# A minibinder interface on a DUF4240 protein

The target was a DUF4240 domain-containing protein from an Armatimonadota bacterium. Its binding site spanned helices and loops rich in aspartate and glutamate, interspersed with aromatic side chains and exposed backbone.

Target sequence: MTPTFWNLIQQSKGDPDQLRSLLVEKPDAEVLEFNAQFYSALVELNQWKIWGAGEVMAEGLSDDGFHYFRSWIIGKGEEAFKTALTSPDDLGKFADEDDEFDNEALEYVAVEILEERELEDNRGADGSNADGEPTGEAWDPEELYSLFPKLAEQFGD

Starting binder, 93 residues: LRRYRRRLYRPYQKYKRRPPPRAVRHPGKVLGDLRHYLDRIRRNPRLSPKKRRRLQRQVDKEAGKVVYLLDLYPGRISRRLQRQMLAALEAAA

Modelled complex:
């Protein structure tokens, strides 16, 4: 993802309505680039270790719940994205007090603008892999707290 | 259906304003999501109140999608799936 992508996310504060206000002013090429980068980020986050962290933080994620958790990570910004990729046990610092760990609507912002402009969604075959098999090693639910001890201390009961 | 629109008024109105494309394309996954979160609450009777509230909010979110789909997109949903969705709404009540 480019600095422009992360600057837009930052200015939006991860809020879908704020992001729309920013993107609806942009030329077609910039909306298309943002959409492609958002789906590239979703695909890059499609990892079992990140799902495991979300499972501990949110007390369980459905398949779609994991999809919306990845959008939550993206909405938290570049530091949260890099943390998820390198050390997901450190994600707890990005959580708000009553956080839902779910930012489904953030994904739809660029897609809606493209549809309104009668432009084809450019996520491509790679972006469709956002719902594909996660990379890495699947975890055992009984081992999650030992795999994510910092998150377990913060969110575990 | 009218009863559920009243109980789930806020999530239902949210989805009317901003339709969820993934749910419209894949209504069966919405049922699966709703059942998933109901099952998590059922299987974990010792959930902390904070965790139970978070899971309940996910239940309300998915139940709101179900009400939205049954009300506005019945033609995309088989009659069998519609019945399963109604049964899941009853379980969520």
């Amino acid at each position: 993802m480019t600095p422009t992508f992360w600057n837009l996310i930052q200015q939006s504060k991860g809020d879908p309505d704020q992001l729309r206000s920013l993107l609806v002013e942009k030329p077609d090429a910039e909306v298309l680039e943002f959409n492609a980068q958002f789906y590239s980020a979703l695909v890059e986050l499609n990892q079992w270790k990140i799902w495991g962290a979300g499972e501990v933080m949110a007390e369980g994620l459905s398949d779609d719940g994991f999809h919306y958790f990845r959008s939550w990570i993206i909405g938290k910004g570049e530091e949260a994205f890099k943390t998820a990729l390198t050390s997901p046990d450190d994600l707890g610092k990005f959580a708000d007090e009553d956080d839902e760990f779910d930012n489904e609507a953030l994904e739809y912002v660029a897609v809606e603008i493209l549809e309104e402009r009668e432009l084809e969604d450019n996520r491509g075959a790679d972006g469709s892999n956002a719902d594909g098999e996660p990379t890495g090693e699947a975890w055992d639910p009984e081992e999650l707290y030992s795999l994510f001890p910092k998150l377990a201390e913060q969110f575990g009961d | 259906l009218r009863r559920y629109r009243r109980r789930l008024y806020r999530p239902y109105q949210k989805y009317k304003r901003r339709p969820p494309p993934r749910a419209v394309r894949h209504p069966g996954k919405v049922l699966g999501d709703l059942r998933h979160y109901l099952d998590r609450i059922r299987r974990n009777p010792r959930l902390s109140p904070k965790k139970r509230r978070r899971l309940q909010r996910q239940v309300d979110k998915e139940a709101g999608k179900v009400v939205y789909l049954l009300d506005l997109y019945p033609g995309r949903i088989s009659r069998r799936l519609q019945r399963q969705m109604l049964a899941a709404l009853e379980a969520a009540a």

All structures here were computed, and the rankings came from predictions of the interface, not from measured affinities. Each variant was made from the parent, meaning the best design up to that point. Target residues are marked as such, and all others belong to the binder.

## Charge pairs across the site

R22N+R54M+L55D ranked far worse than the starting design. R22 had formed salt bridges with target D64 and D131, R54 had rested against target A58 and F101, and L55 against target E59. The variant could not be placed reliably. Removing positive charges and adding a carboxylate beside target E59 probably suited this acidic surface poorly.

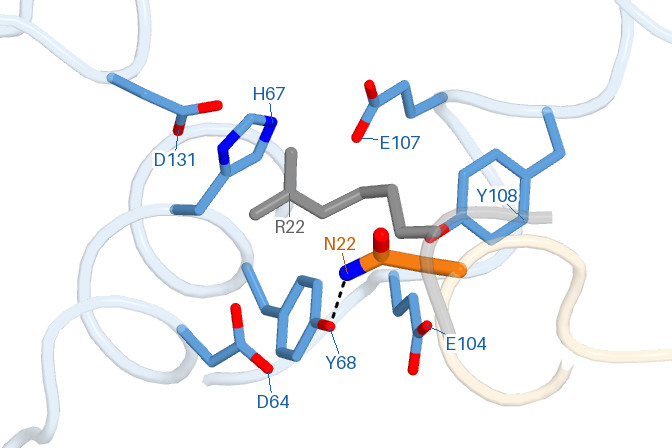
R22N near target D64, Y68 and D131, with the old side chain gray, the new one orange and target residues blue. In every panel, a dashed line is a polar contact in that particular model; some don't hold up in repeat predictions, and the text doesn't count them.

The predicted effect of R18F+Y37D was strongly negative, again with no dependable binding geometry. R18 had paired with target D17 and E112, while Y37 had hydrogen-bonded to the side chain and backbone of target S62. A short, negative aspartate was unlikely to reproduce the tyrosine's bonds, though this variant did not separate the replacements.

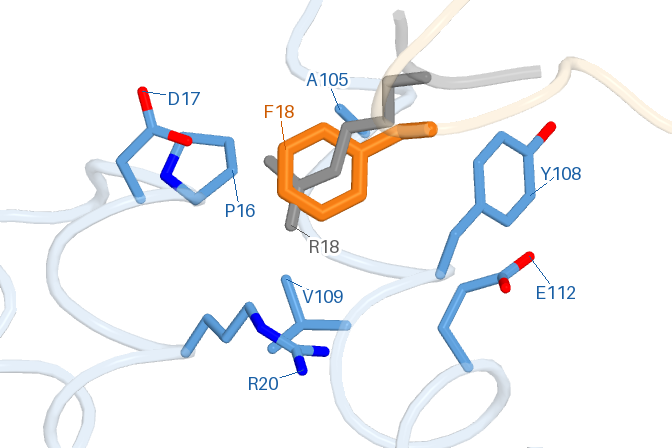
R18F beside target D17, A105 and E112.

P21Y+K50E+K61Y ranked far below the parent. Y21 kept contact with target Y108 and added a hydrogen bond to target E112. However, E50 lost the salt bridge to target E97, and Y61 traded those to target D102 and E104 for packing against target E100. The lost charge pairs plausibly outweighed the gain.

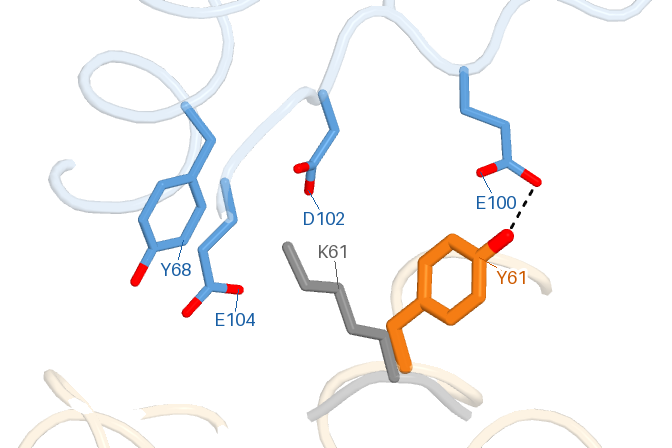
K61Y with target E100, D102 and E104.

## Helix 3 and the flanking contacts

R18F+H36F ranked better and became the parent. F36 gave up the histidine's hydrogen bond to the backbone of target S62 and lay along target G60, L61 and S62, a stretch that may suit a nonpolar ring. F18 had no stable partner, but neighboring R17 gained a salt bridge to target E115. Since R18F was tolerated here, Y37D looked the likelier cause of the earlier drop.

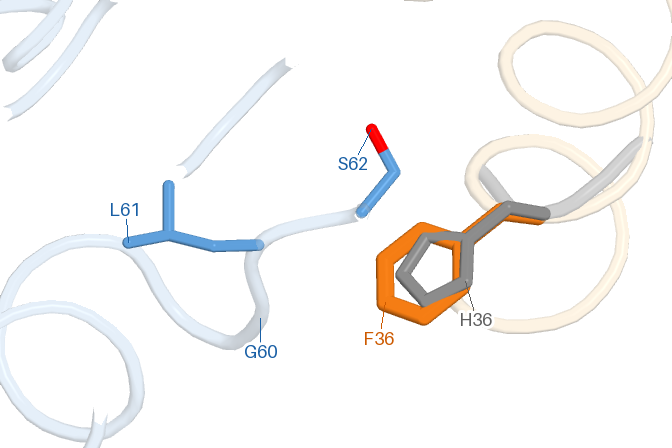
H36F against target G60, L61 and S62.

P21R+K29R+Q58K had a positive predicted effect, and all three replacements were carried forward. R21 lay against target Y108 and paired with target E115, using both arginine's long stem and its charged tip. R29 kept the salt bridge to target D64, and position 58 moved its hydrogen bond from target D102 to the backbone of target E100. F18 also settled against target D17 and A105. Added positive charge probably helped, although no replacement was isolated.

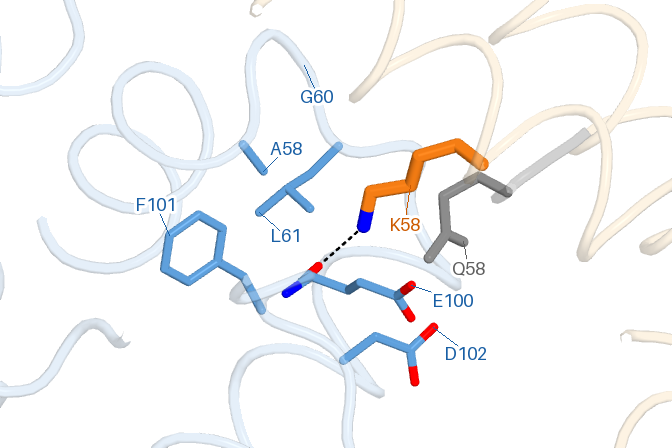
Q58K near target E100, F101 and D102.

F36Y+K51A left the ranking essentially unchanged and was not kept. Y36 added hydrogen bonds to target E55 and the backbone of target L61. A51 lost the salt bridge to target E59 and the hydrogen bond to target Y145. Gain and loss may have cancelled, or both may have mattered little.

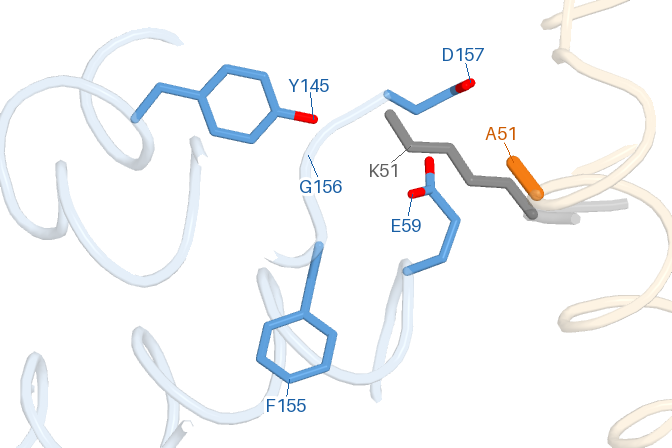
K51A with target E59, Y145 and D157.

## The entry to helix 2 and the acidic loops

With P20Y+R21V, the design ranked worse. Y20 reached target E112, whereas proline had only grazed the surface. V21 still touched target Y108 but could not pair with target E115, suggesting that arginine offered more than packing.

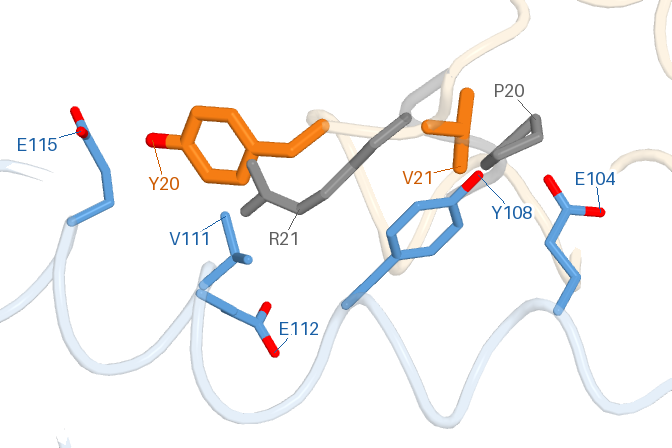
P20Y+R21V beside target Y108, E112 and E115.

P20A+R22Q+Y37F had a large negative predicted effect. Q22 retained only packing against target Y108, losing the salt bridges to target D64 and D131 and the contacts with target H67 and Y68. F37, lacking the hydroxyl, no longer bonded to target S62. Either loss seemed more consequential than the glancing contact given up at position 20.

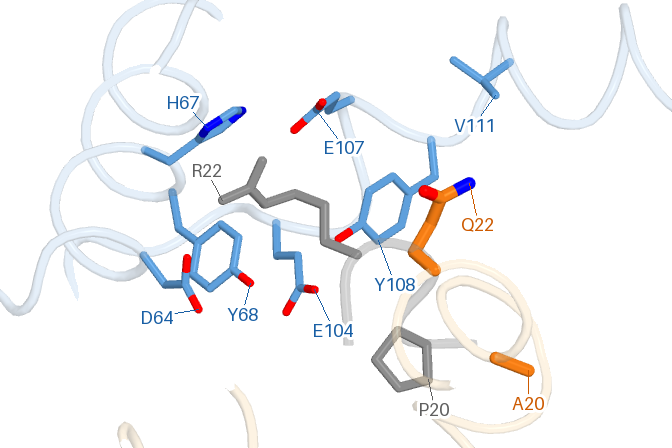
P20A+R22Q near target D64, H67, Y68 and Y108.

P20M+S48K+K61Y ranked far worse. M20 found no lasting partner, and K48 leaned on target D157. Y61 hydrogen-bonded to target E104 in place of the lysine's salt bridges to target E100 and D102. This again suggested that the acidic loop needed a positive charge opposite it.

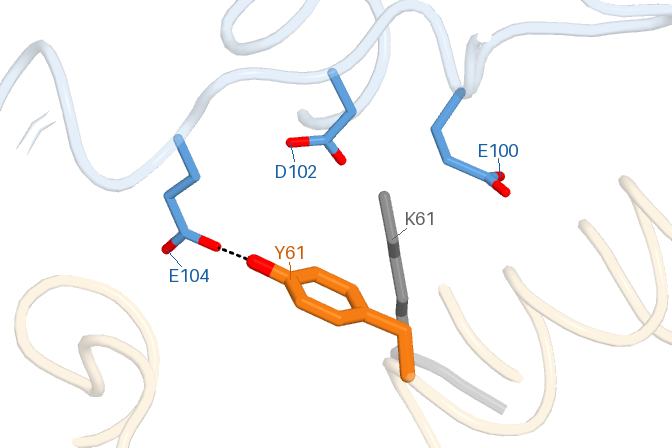
K61Y among target E100, D102 and E104.

For P20Y+D33N+K58N, the predicted effect was negative. Y20 only brushed the target, as proline had. N33 removed a like-charge pairing with target D64 and hydrogen-bonded to it instead, which looked favorable. N58 lost the bond to the backbone of target E100, along with a positive charge, a possible source of the decline.

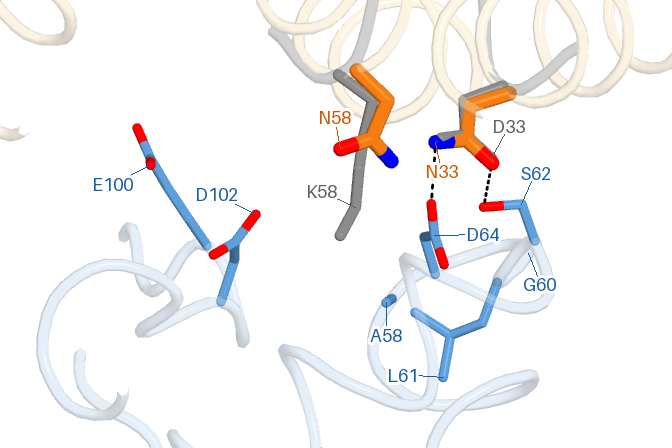
D33N+K58N with target S62, D64 and E100.

## Around target E59 to D64

L38Y+L55Y+K61F fell far below the parent in rank. Position 38 had no steady contact before or after, and Y55 added a hydrogen bond to the backbone of target E59. F61 lost the salt bridges to target E100 and D102 and gained nothing. Every aromatic tried at position 61 thus accompanied a large drop, though always alongside other replacements.

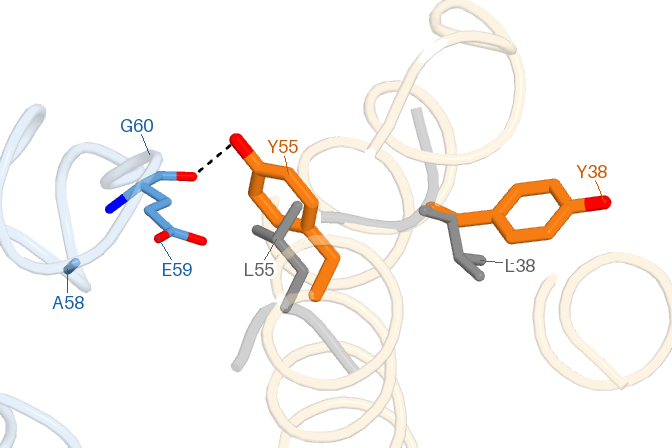
L38Y+L55Y with target A58, E59 and G60.

Y37L+L47H ranked worse. H47 gained a hydrogen bond to target E59, but L37 no longer engaged target S62, and K51 lost its contacts with target Y145, G156 and D157. Leucine apparently lacked the reach and polar tip needed to stand in for tyrosine.

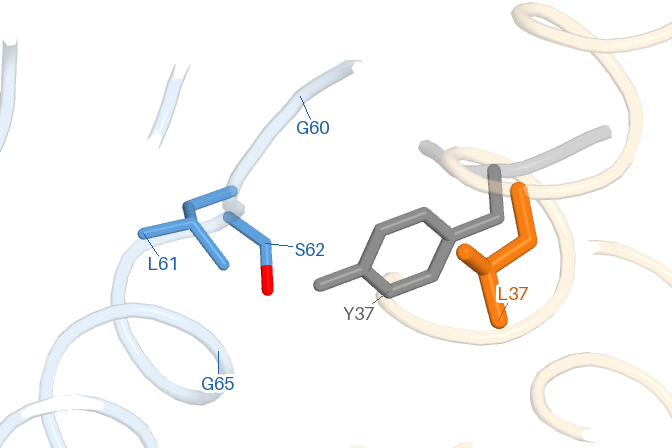
Y37L near target G60, L61 and S62.

The predicted effect of F18S+P20M+Y37Q was sharply negative. S18 gave up the ring's packing against target P16, D17 and A105, and neither M20 nor Q37 held a stable contact. R21 and R22 also lost interactions with target Y108. Polarity alone seemed insufficient at position 37, although the smaller side chain at 18 may have shared the blame.

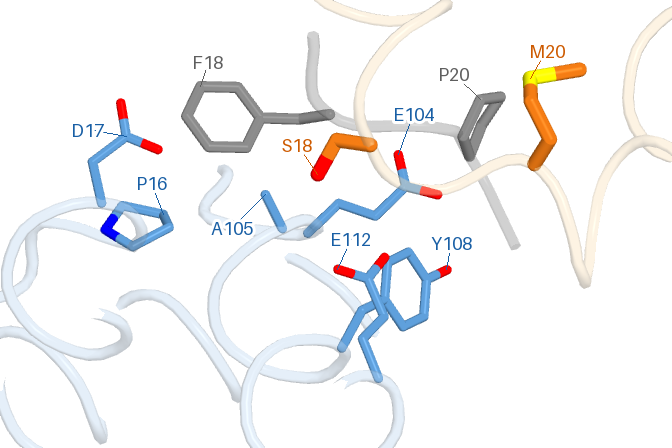
F18S+P20M with target P16, D17, A105 and Y108.

D33N+R40K ranked about level with the parent, which stayed in place. N33 again hydrogen-bonded to target S62 and D64, and K40 preserved the salt bridge to target E55. Relieving the like charge brought no evident benefit, but its tolerance pointed to P20Y or K58N in the earlier variant containing D33N.

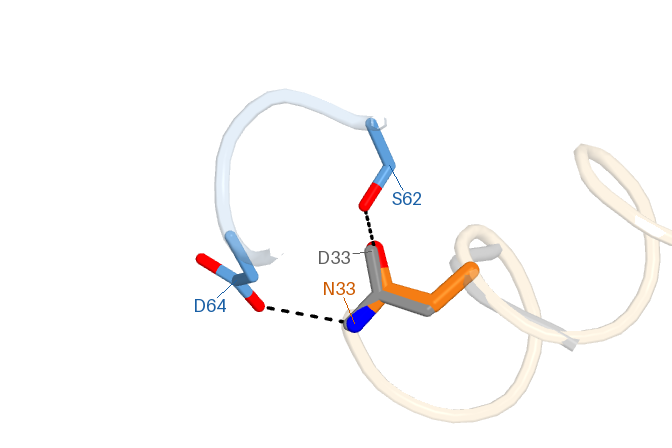
D33N beside target S62 and D64.

R22K+K58M ranked worse. K22 kept the salt bridges to target D64 and D131 but lost the packing and hydrogen bonds with target H67 and Y68, which arginine's flat guanidinium group is better shaped to make. M58 lost the bond to the backbone of target E100, so either replacement could have been responsible.

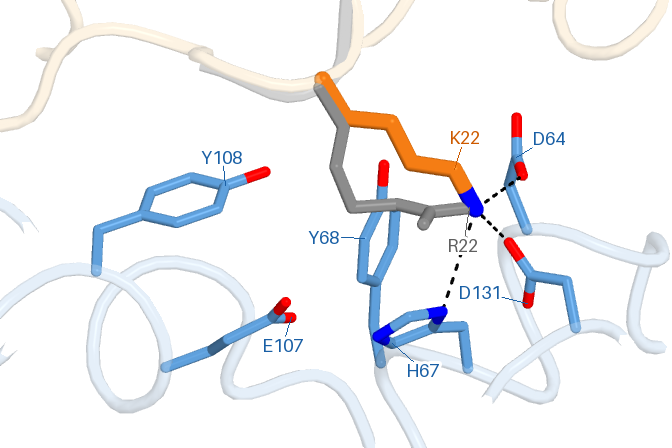
R22K among target D64, H67, Y68 and D131.

## The whole interface

The best design carried R18F+P21R+K29R+H36F+Q58K. It ranked far better than the start, and its interface was predicted with confidence.

Final sequence: LRRYRRRLYRPYQKYKRFPPRRAVRHPGRVLGDLRFYLDRIRRNPRLSPKKRRRLQRKVDKEAGKVVYLLDLYPGRISRRLQRQMLAALEAAA

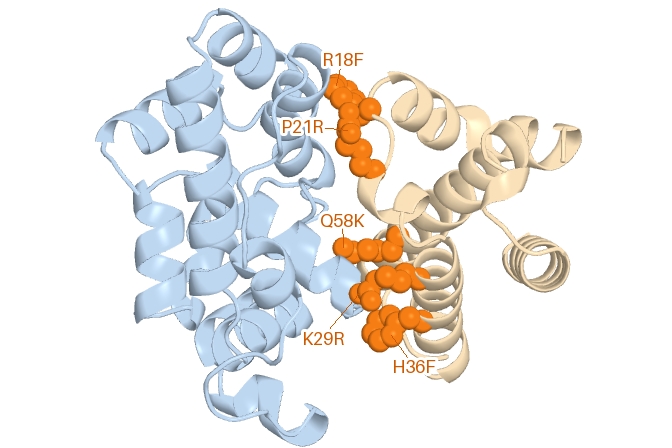
The final complex, with the target pale blue, the binder pale orange and side chains that differ from the start as orange spheres.

The predictions favored long, positive side chains facing the target's carboxylates, although grouped replacements left each position's role an inference. The interface appeared to rest on R22 between acidic and aromatic residues, Y37 with its hydroxyl at target S62, and K61 opposite target E100 and D102. Arginine at 21 and 29, lysine at 58 and aromatic rings at 18 and 36 accompanied the gains, while asparagine at 33 and lysine at 40 were tolerated together. The predictions disfavored replacing R22 or Y37, even conservatively, putting an aromatic at 61, and adding acidic side chains toward this already negative surface.